# A minibinder on the surface of methyltransferase H

The starting design is a 63-residue minibinder that lays two helices and a loop against ribosomal RNA large subunit methyltransferase H from Thermoanaerobaculum.

Target: MRQVKLLYVGARPEAQWEALCQLYRERLQRFLHWQERRLPLAPGRKEDPKGALAREAKAILRELGERERVVALDERGTEWSTEELASFLHVHLPLGPLTFVIGSDLGLHPEVLERAQVRWSLTRLTLPHELARLLVMEQLYRALDLLAGGSYHRAKV

Starting binder: MKFTKKKNKKLARILLSLDPEELENVLDFLVNKPAKNKFSKKELREAFKKPIKDEEELEEIFS

The predicted pose of the binder on its target:
């Protein structure tokens, strides 16, 4: 029932980034039916970045079912505290599959953003894509642990 | 962008070398950091109340 998918556009992760993500994948799998789907970078990105972005968008949209609720990672989206992300998950996970989408270094096409129910701004920092993916997994874990009464997200008093 | 392939690999190595508590604190710091891509060793120490492993290299990567 609680299905979450991470859909991201990028190159195959290097081993050290995959090892970091594995730490949080194992933790997420205790709470969720967790799935990851990588879509490859579109070719011709240097010569035709708009065309490459559009091809990436088509691949993303093809992967999204009509019933999936989509959260797009977008620098201009809503900034969430851990508590706000936890409240979002509490409301939306019982309602059906939830998919988080991370674009390539070209970002996300307007068509993908319009398909998304929510646009989430992870941080104000400019991040490498591998770190952005790791942070999404860590933030989801932090929120789920909070909902379960865990101590990973402990307010400092 | 500032993140070369070399810096990106160094960042992964540093994060992977941290113990679990250090890793969670560094990731939390990065999420809550102000909108600038710079921070100092002093800011890291103030956030964690202690030095962390490879803090100087982290400062360098995000400088």
């Amino acid at each position: 029932m609680r299905q979450v998918k991470l859909l991201y556009v990028g190159a195959r992760p290097e081993a050290q980034w995959e090892a970091l993500c594995q730490l949080y994948r194992e933790r997420l799998q205790r709470f969720l039916h967790w799935q990851e789907r990588r879509l490859p970078l579109a070719p011709g990105r240097k010569e035709d970045p708009k065309g490459a972005l559009a091809r990436e968008a088509k691949a993303i949209l093809r992967e999204l079912g009509e019933r999936e609720r989509v959260v797009a990672l977008d620098e201009r989206g809503t900034e969430w505290s851990t508590e706000e992300l936890a409240s979002f998950l509490h409301v939306h996970l019982p309602l059906g599959p939830l998919t988080f989408v991370i674009g390539s270094d070209l970002g996300l096409h307007p068509e993908v953003l319009e398909r998304a129910q929510v646009r989430w701004s992870l941080t104000r920092l400019t991040l490498p894509h591998e770190l952005a993916r790791l942070l999404v997994m860590e933030q989801l874990y932090r929120a789920l642990d909070l909902l379960a009464g865990g101590s990973y997200h402990r307010a400092k008093v | 962008m500032k993140f070369t392939k070399k810096k990106n690999k160094k960042l992964a190595r540093i994060l992977l070398s941290l113990d679990p508590e250090e890793l969670e604190n560094v990731l939390d710091f990065l999420v809550n950091k102000p909108a600038k891509n710079k921070f100092s060793k002093k800011e890291l120490r103030e956030a964690f109340k202690k030095p962390i492993k490879d803090e100087e290299e982290l400062e360098e990567i995000f400088s």

The binder's first helix rests on target Q16, W17 and L20. Its second crosses target L131, L135 and R142, and the following loop reaches target R124 and L125. Every structure and binding effect here is computed, not measured.

## The target's L125 loop and W17 helix

The first variant changes L to I at position 30 and A to S at position 35. Binder L30 packs on target L125 and L131 and makes a backbone hydrogen bond to T123, while binder A35 rests on target R124. Against the target, this form is predicted to perform on a par with the running best, still the starting design. I30 only grazes its neighbours and S35 has no steady partner, so the original contacts may be dispensable.

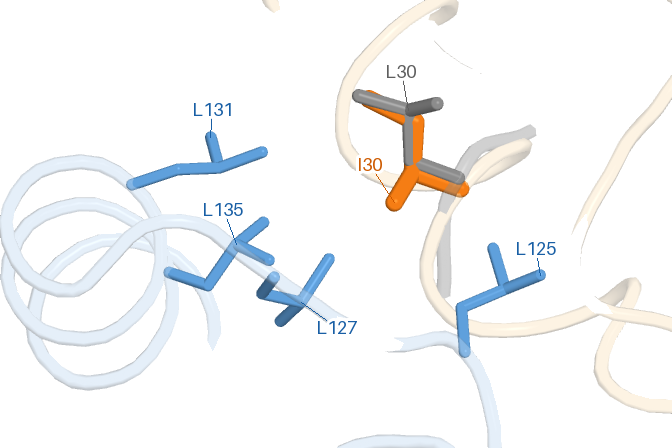
L to I at position 30 beside target L125, L127, L131 and L135, with the old side chain gray, the new one orange and the target blue. Each close-up shows one of several predicted models, with close polar atoms joined by dashes; the text goes by what most predictions agree on, which may be fewer bonds.

Next come A to D at position 12 and P to I at position 34. Binder A12 sits against target Q16 and W17, and binder P34 brushes target L125. The prediction is far worse than for the running best. No reliable placement emerges. A carboxylate pressed against tryptophan is a plausible cause, though losing proline's rigidity could also matter.

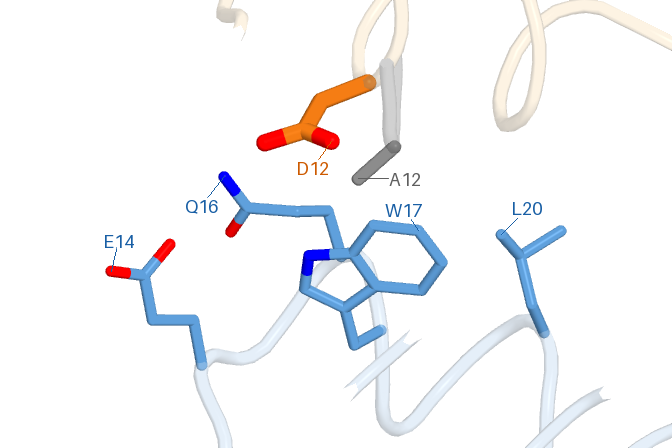
A to D at position 12, with target E14, Q16, W17 and L20.

Another variant changes N to V at position 8 and K to P at position 36. Binder N8 packs on target W17 and hydrogen-bonds to E130, while binder K36 skims target L125. In predicted binding, the advantage goes to the variant, which becomes the running best. V8 packs on both W17 and E130 and makes a backbone hydrogen bond to W17, and binder L11 gains target L131. A nonpolar side chain probably suits this spot, although P36, without steady contacts, may help by stiffening the loop.

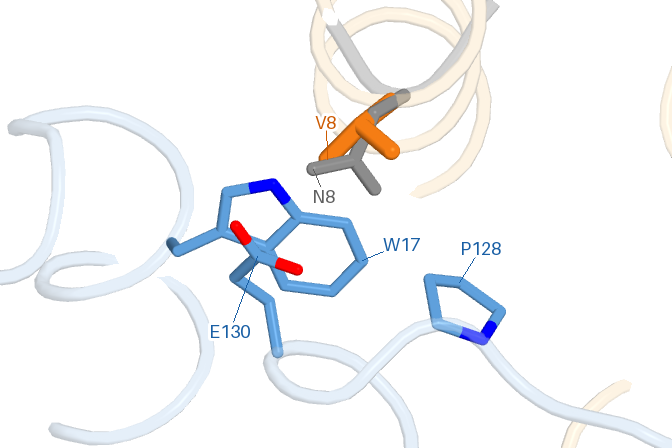
N to V at position 8, with target W17, P128 and E130.

## Around target L20 and Y24

In the second helix, L changes to S at position 23 and N to R at position 25. Binder L23 lightly touches target L20, L23 and Y24, and binder N25 hydrogen-bonds to target K156. The pair seems to hurt predicted binding. S23 only grazes Y24, R25 has no steady partner, and binder F3 shifts off target T126 and L127. Less nonpolar cover or a positive charge near K156 could be responsible.

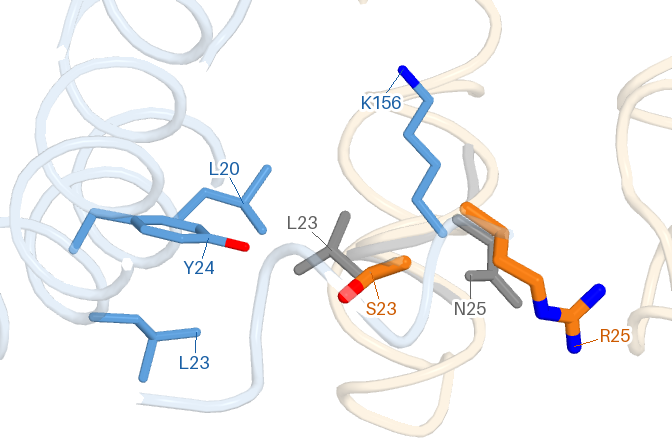
L to S at position 23 and N to R at position 25, with target L20, L23, Y24 and K156.

Three changes follow: K to Y at position 9, L to Q at position 16 and L to Y at position 23. Binder K9 skims target E14 and Q16, binder L16 packs on target Q16 and L20, and binder L23 lightly touches the patch around target L20. The variant is predicted to bind far worse. Its position on the target is uncertain, perhaps because glutamine covers L20 poorly or a tyrosine crowds the interface.

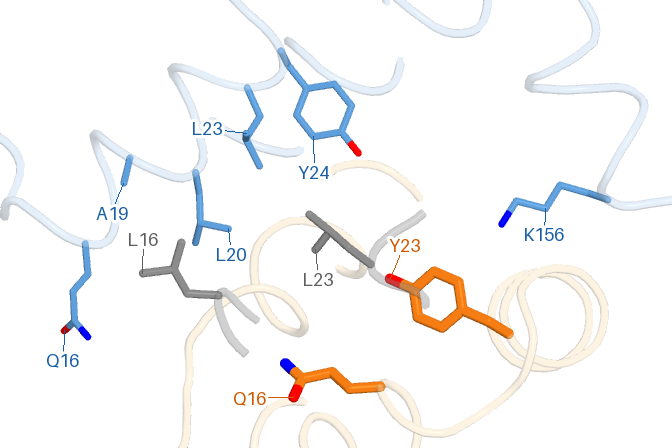
L to Q at position 16 and L to Y at position 23, laid onto the earlier design's pose, with target Q16, A19, L20, L23, Y24 and K156.

The next variant changes L to S at position 16, L to V at position 27 and A to L at position 35. Binder L16 covers target Q16 and L20, binder L27 reaches target Y24, L134, L135 and E138, and binder A35 now has no steady partner. This form is predicted to perform worse than the running best. S16 keeps only glancing contacts, V27 loses Y24 and L134, and L35 merely brushes target L125. The shorter side chains at 16 and 27 probably leave nonpolar surface underfilled.

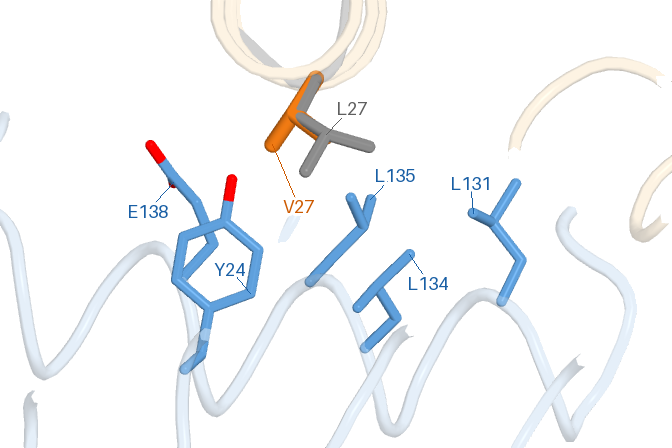
L to V at position 27, with target Y24, L131, L134, L135 and E138.

## Around target L131 and L125

Now L changes to E at position 11 and L to I at position 30. Binder L11 bridges target W17 and L131, while binder L30 packs on L131 and bonds through its backbone to target T123. The computed comparison comes out far worse, with no dependable pose. Since I30 was tolerated earlier, suspicion falls on burying a charge at position 11.

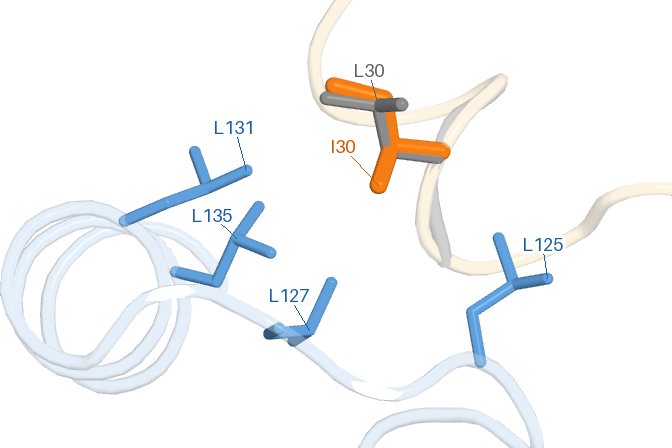
L to I at position 30, with target L125, L127, L131 and L135.

The binder's loop takes K to Y at position 33, A to S at position 35 and N to G at position 37. Binder K33 packs on target L125, A35 has no steady partner, and N37 skims target L125 and T126. Predicted binding favors the variant, making it the running best. Y33 keeps the L125 contact, S35 and G37 touch the target lightly, and binder P34 gains a backbone hydrogen bond to target R124, though binder L30 loses target L131. An aromatic cover and a reshaped loop may both help.

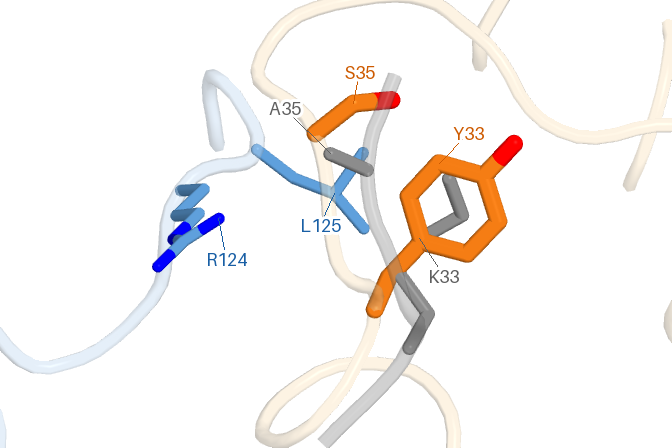
K to Y at position 33 and A to S at position 35, with target R124 and L125.

Then come R to V at position 13 and F to Y at position 62. Binder R13 grazes target Q16, and binder F62 packs on target L131. Together they seem to hurt predicted binding severely. The complex has no trustworthy arrangement. Tyrosine may bring a hydroxyl into a nonpolar pocket, or valine, a poor helix former, may unsettle the first helix.

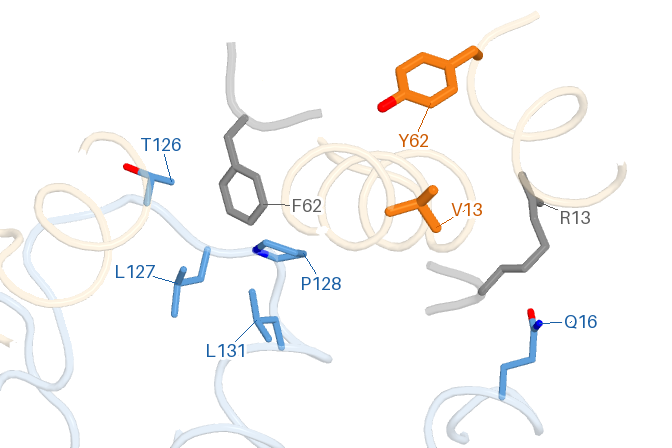
F to Y at position 62 and R to V at position 13, laid onto the earlier design's pose, with target Q16, T126, L127, P128 and L131.

Another variant changes L to I at position 30, F to I at position 39 and K to G at position 49. Binder L30 bonds to target T123 and, like binder F39, packs on target L125, while binder K49 has no steady partner. The variant is predicted to bind worse. I30 trades L125 for target L131, I39 still meets L125, and G49 stays free. These contacts explain little, so the cost may lie within the binder's fold.

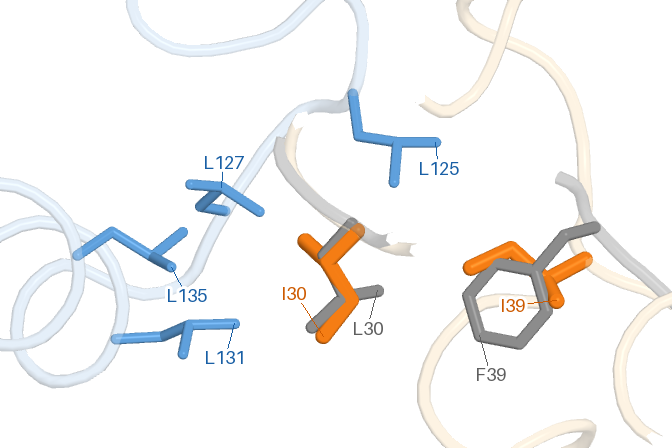
L to I at position 30 and F to I at position 39, with target L125, L127, L131 and L135.

## The two helices and their polar borders

Here L changes to F at position 15 and D to E at position 28. Binder L15 packs on target W17 and L20, and binder D28 forms a salt bridge with target R142. This form is predicted to perform about as well as the running best, which stays. F15 additionally reaches target L131 and L134. E28 keeps the bridge and hydrogen-bonds to target Q139, but approaches the like-charged E138, which may offset the gains.

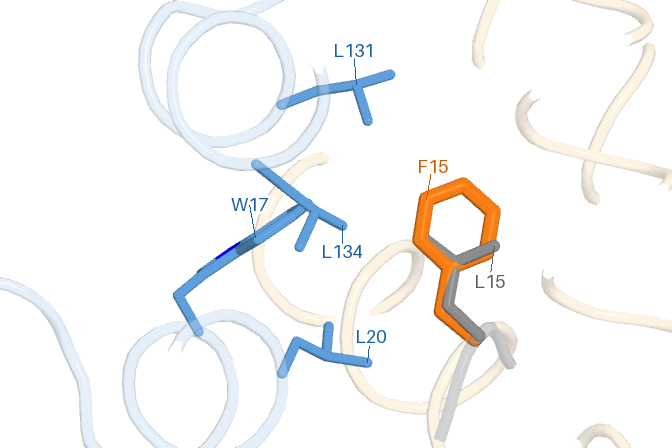
L to F at position 15, with target W17, L20, L131 and L134.

Next are N to E at position 25 and G to D at position 37. Binder N25 now only brushes target K156, and binder G37 skims target L125. The prediction is far worse than for the running best. Neither new residue finds a steady partner, although binder D28 gains a salt bridge to K156. The contacts do not explain so large a drop, but the loop may need glycine's flexibility.

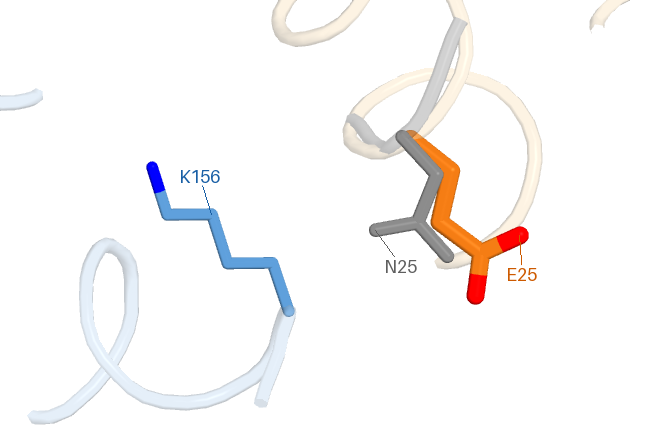
N to E at position 25, with target K156.

The following variant changes A to Q at position 12 and P to R at position 34. Binder A12 lies against target Q16 and W17, and binder P34 bonds through its backbone to target R124. In predicted binding, the running best has a large advantage. The variant finds no convincing pose. Position 12 may lack room for more than alanine, but both variants that enlarge it also remove P34, so the causes remain entangled.

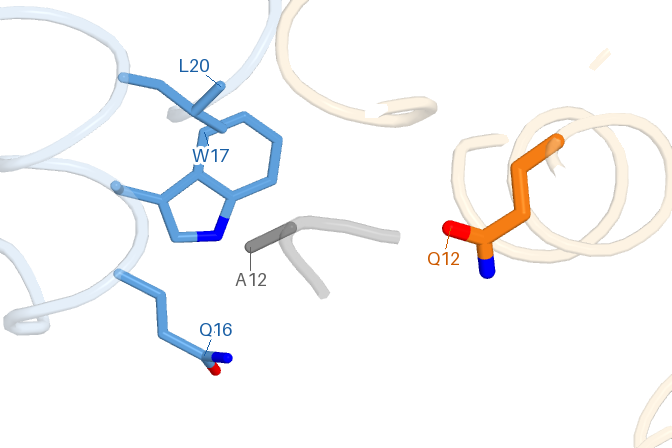
A to Q at position 12, laid onto the earlier design's pose, with target Q16, W17 and L20.

In the first helix, V changes to E at position 8 and L to V at position 11. Binder V8 packs on target W17 and E130, and binder L11 spans target W17 and L131. The pair appears very damaging to predicted binding. E8 leaves W17 for target P128 and sits close to E130, while V11 no longer reaches L131. Charge repulsion and lost packing are both likely contributors.

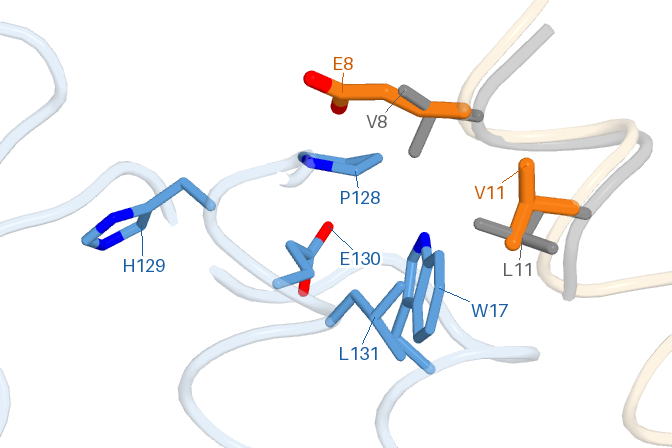
V to E at position 8 and L to V at position 11, with target W17, P128, H129, E130 and L131.

## The second helix and the loop beyond it

Now V changes to F at position 26 and K to P at position 38. Neither original residue has a steady target contact. The variant is predicted to bind better and becomes the running best. F26 and P38 also lack steady contacts, but binder L30 regains target L131. The benefit is probably indirect, perhaps through a fuller core or a stiffer loop.

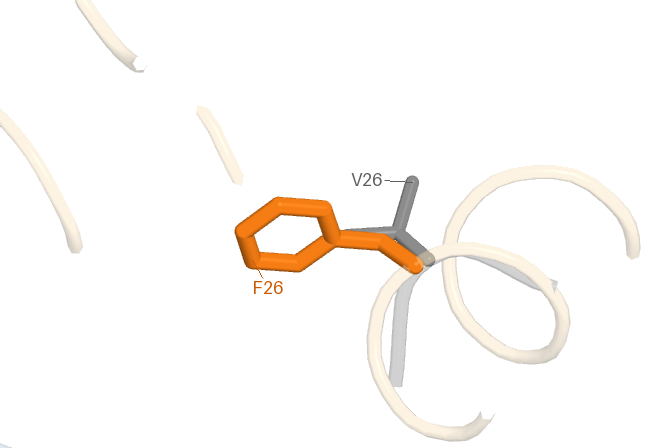
V to F at position 26, with no target residue close enough to be drawn.

A further variant changes E to G at position 24 and L to I at position 30. Binder E24 packs on target Y152, while binder L30 bonds to target T123 and covers L125 and L131. This form is predicted to perform on a par with the running best, which is kept. G24 trades Y152 for a backbone hydrogen bond to target R142, I30 loses L131, and binder L23 settles on target Y24. Gains and losses may cancel.

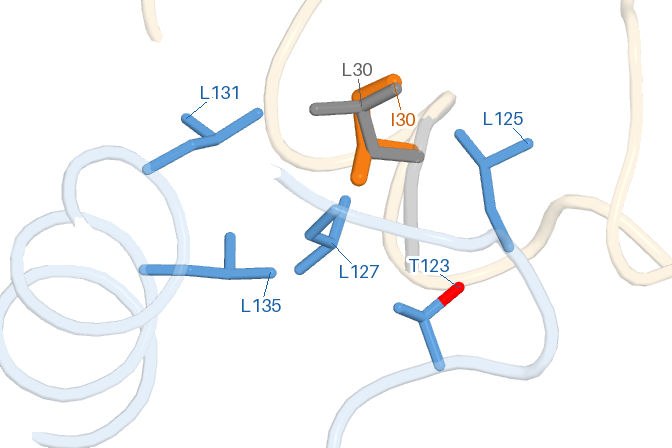
L to I at position 30, with target T123, L125, L127, L131 and L135.

## The whole interface

The best design carries V8, F26, Y33, S35, P36, G37 and P38. It has a confidently modelled interface and is predicted to bind far better than the start.

Final binder: MKFTKKKVKKLARILLSLDPEELENFLDFLVNYPSPGPFSKKELREAFKKPIKDEEELEEIFS

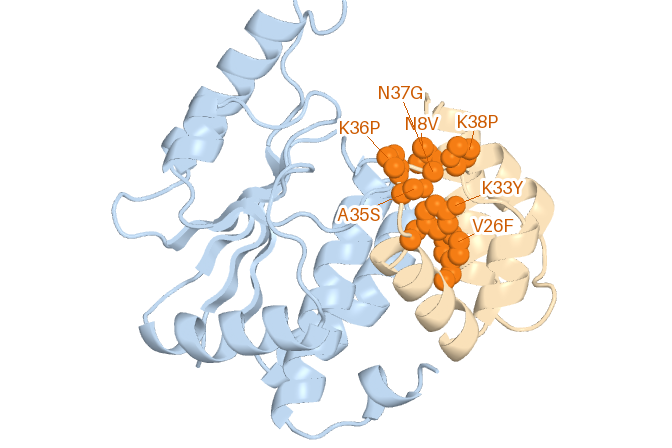
The final complex, with the target pale blue, the binder pale orange and the side chains that differ from the start as orange spheres.

The predictions favor nonpolar cover over target W17, L20, L131 and L135, supplied by binder V8, a small A12, leucines at 11, 16 and 27, and F62. Binder position 15 appears to accept leucine or phenylalanine, and position 30 leucine or isoleucine. They also favor aromatic residues at 33 and 39 against target L125, a loop with prolines and G37, phenylalanine at 26, and an acid at 28 facing target R142. Because changes came in groups, each preference is an inference. The predictions argue against acids at binder positions 8, 11 and 37, charges at 25, bulk at 12 together with loss of P34, and shorter or more polar replacements in the nonpolar patch.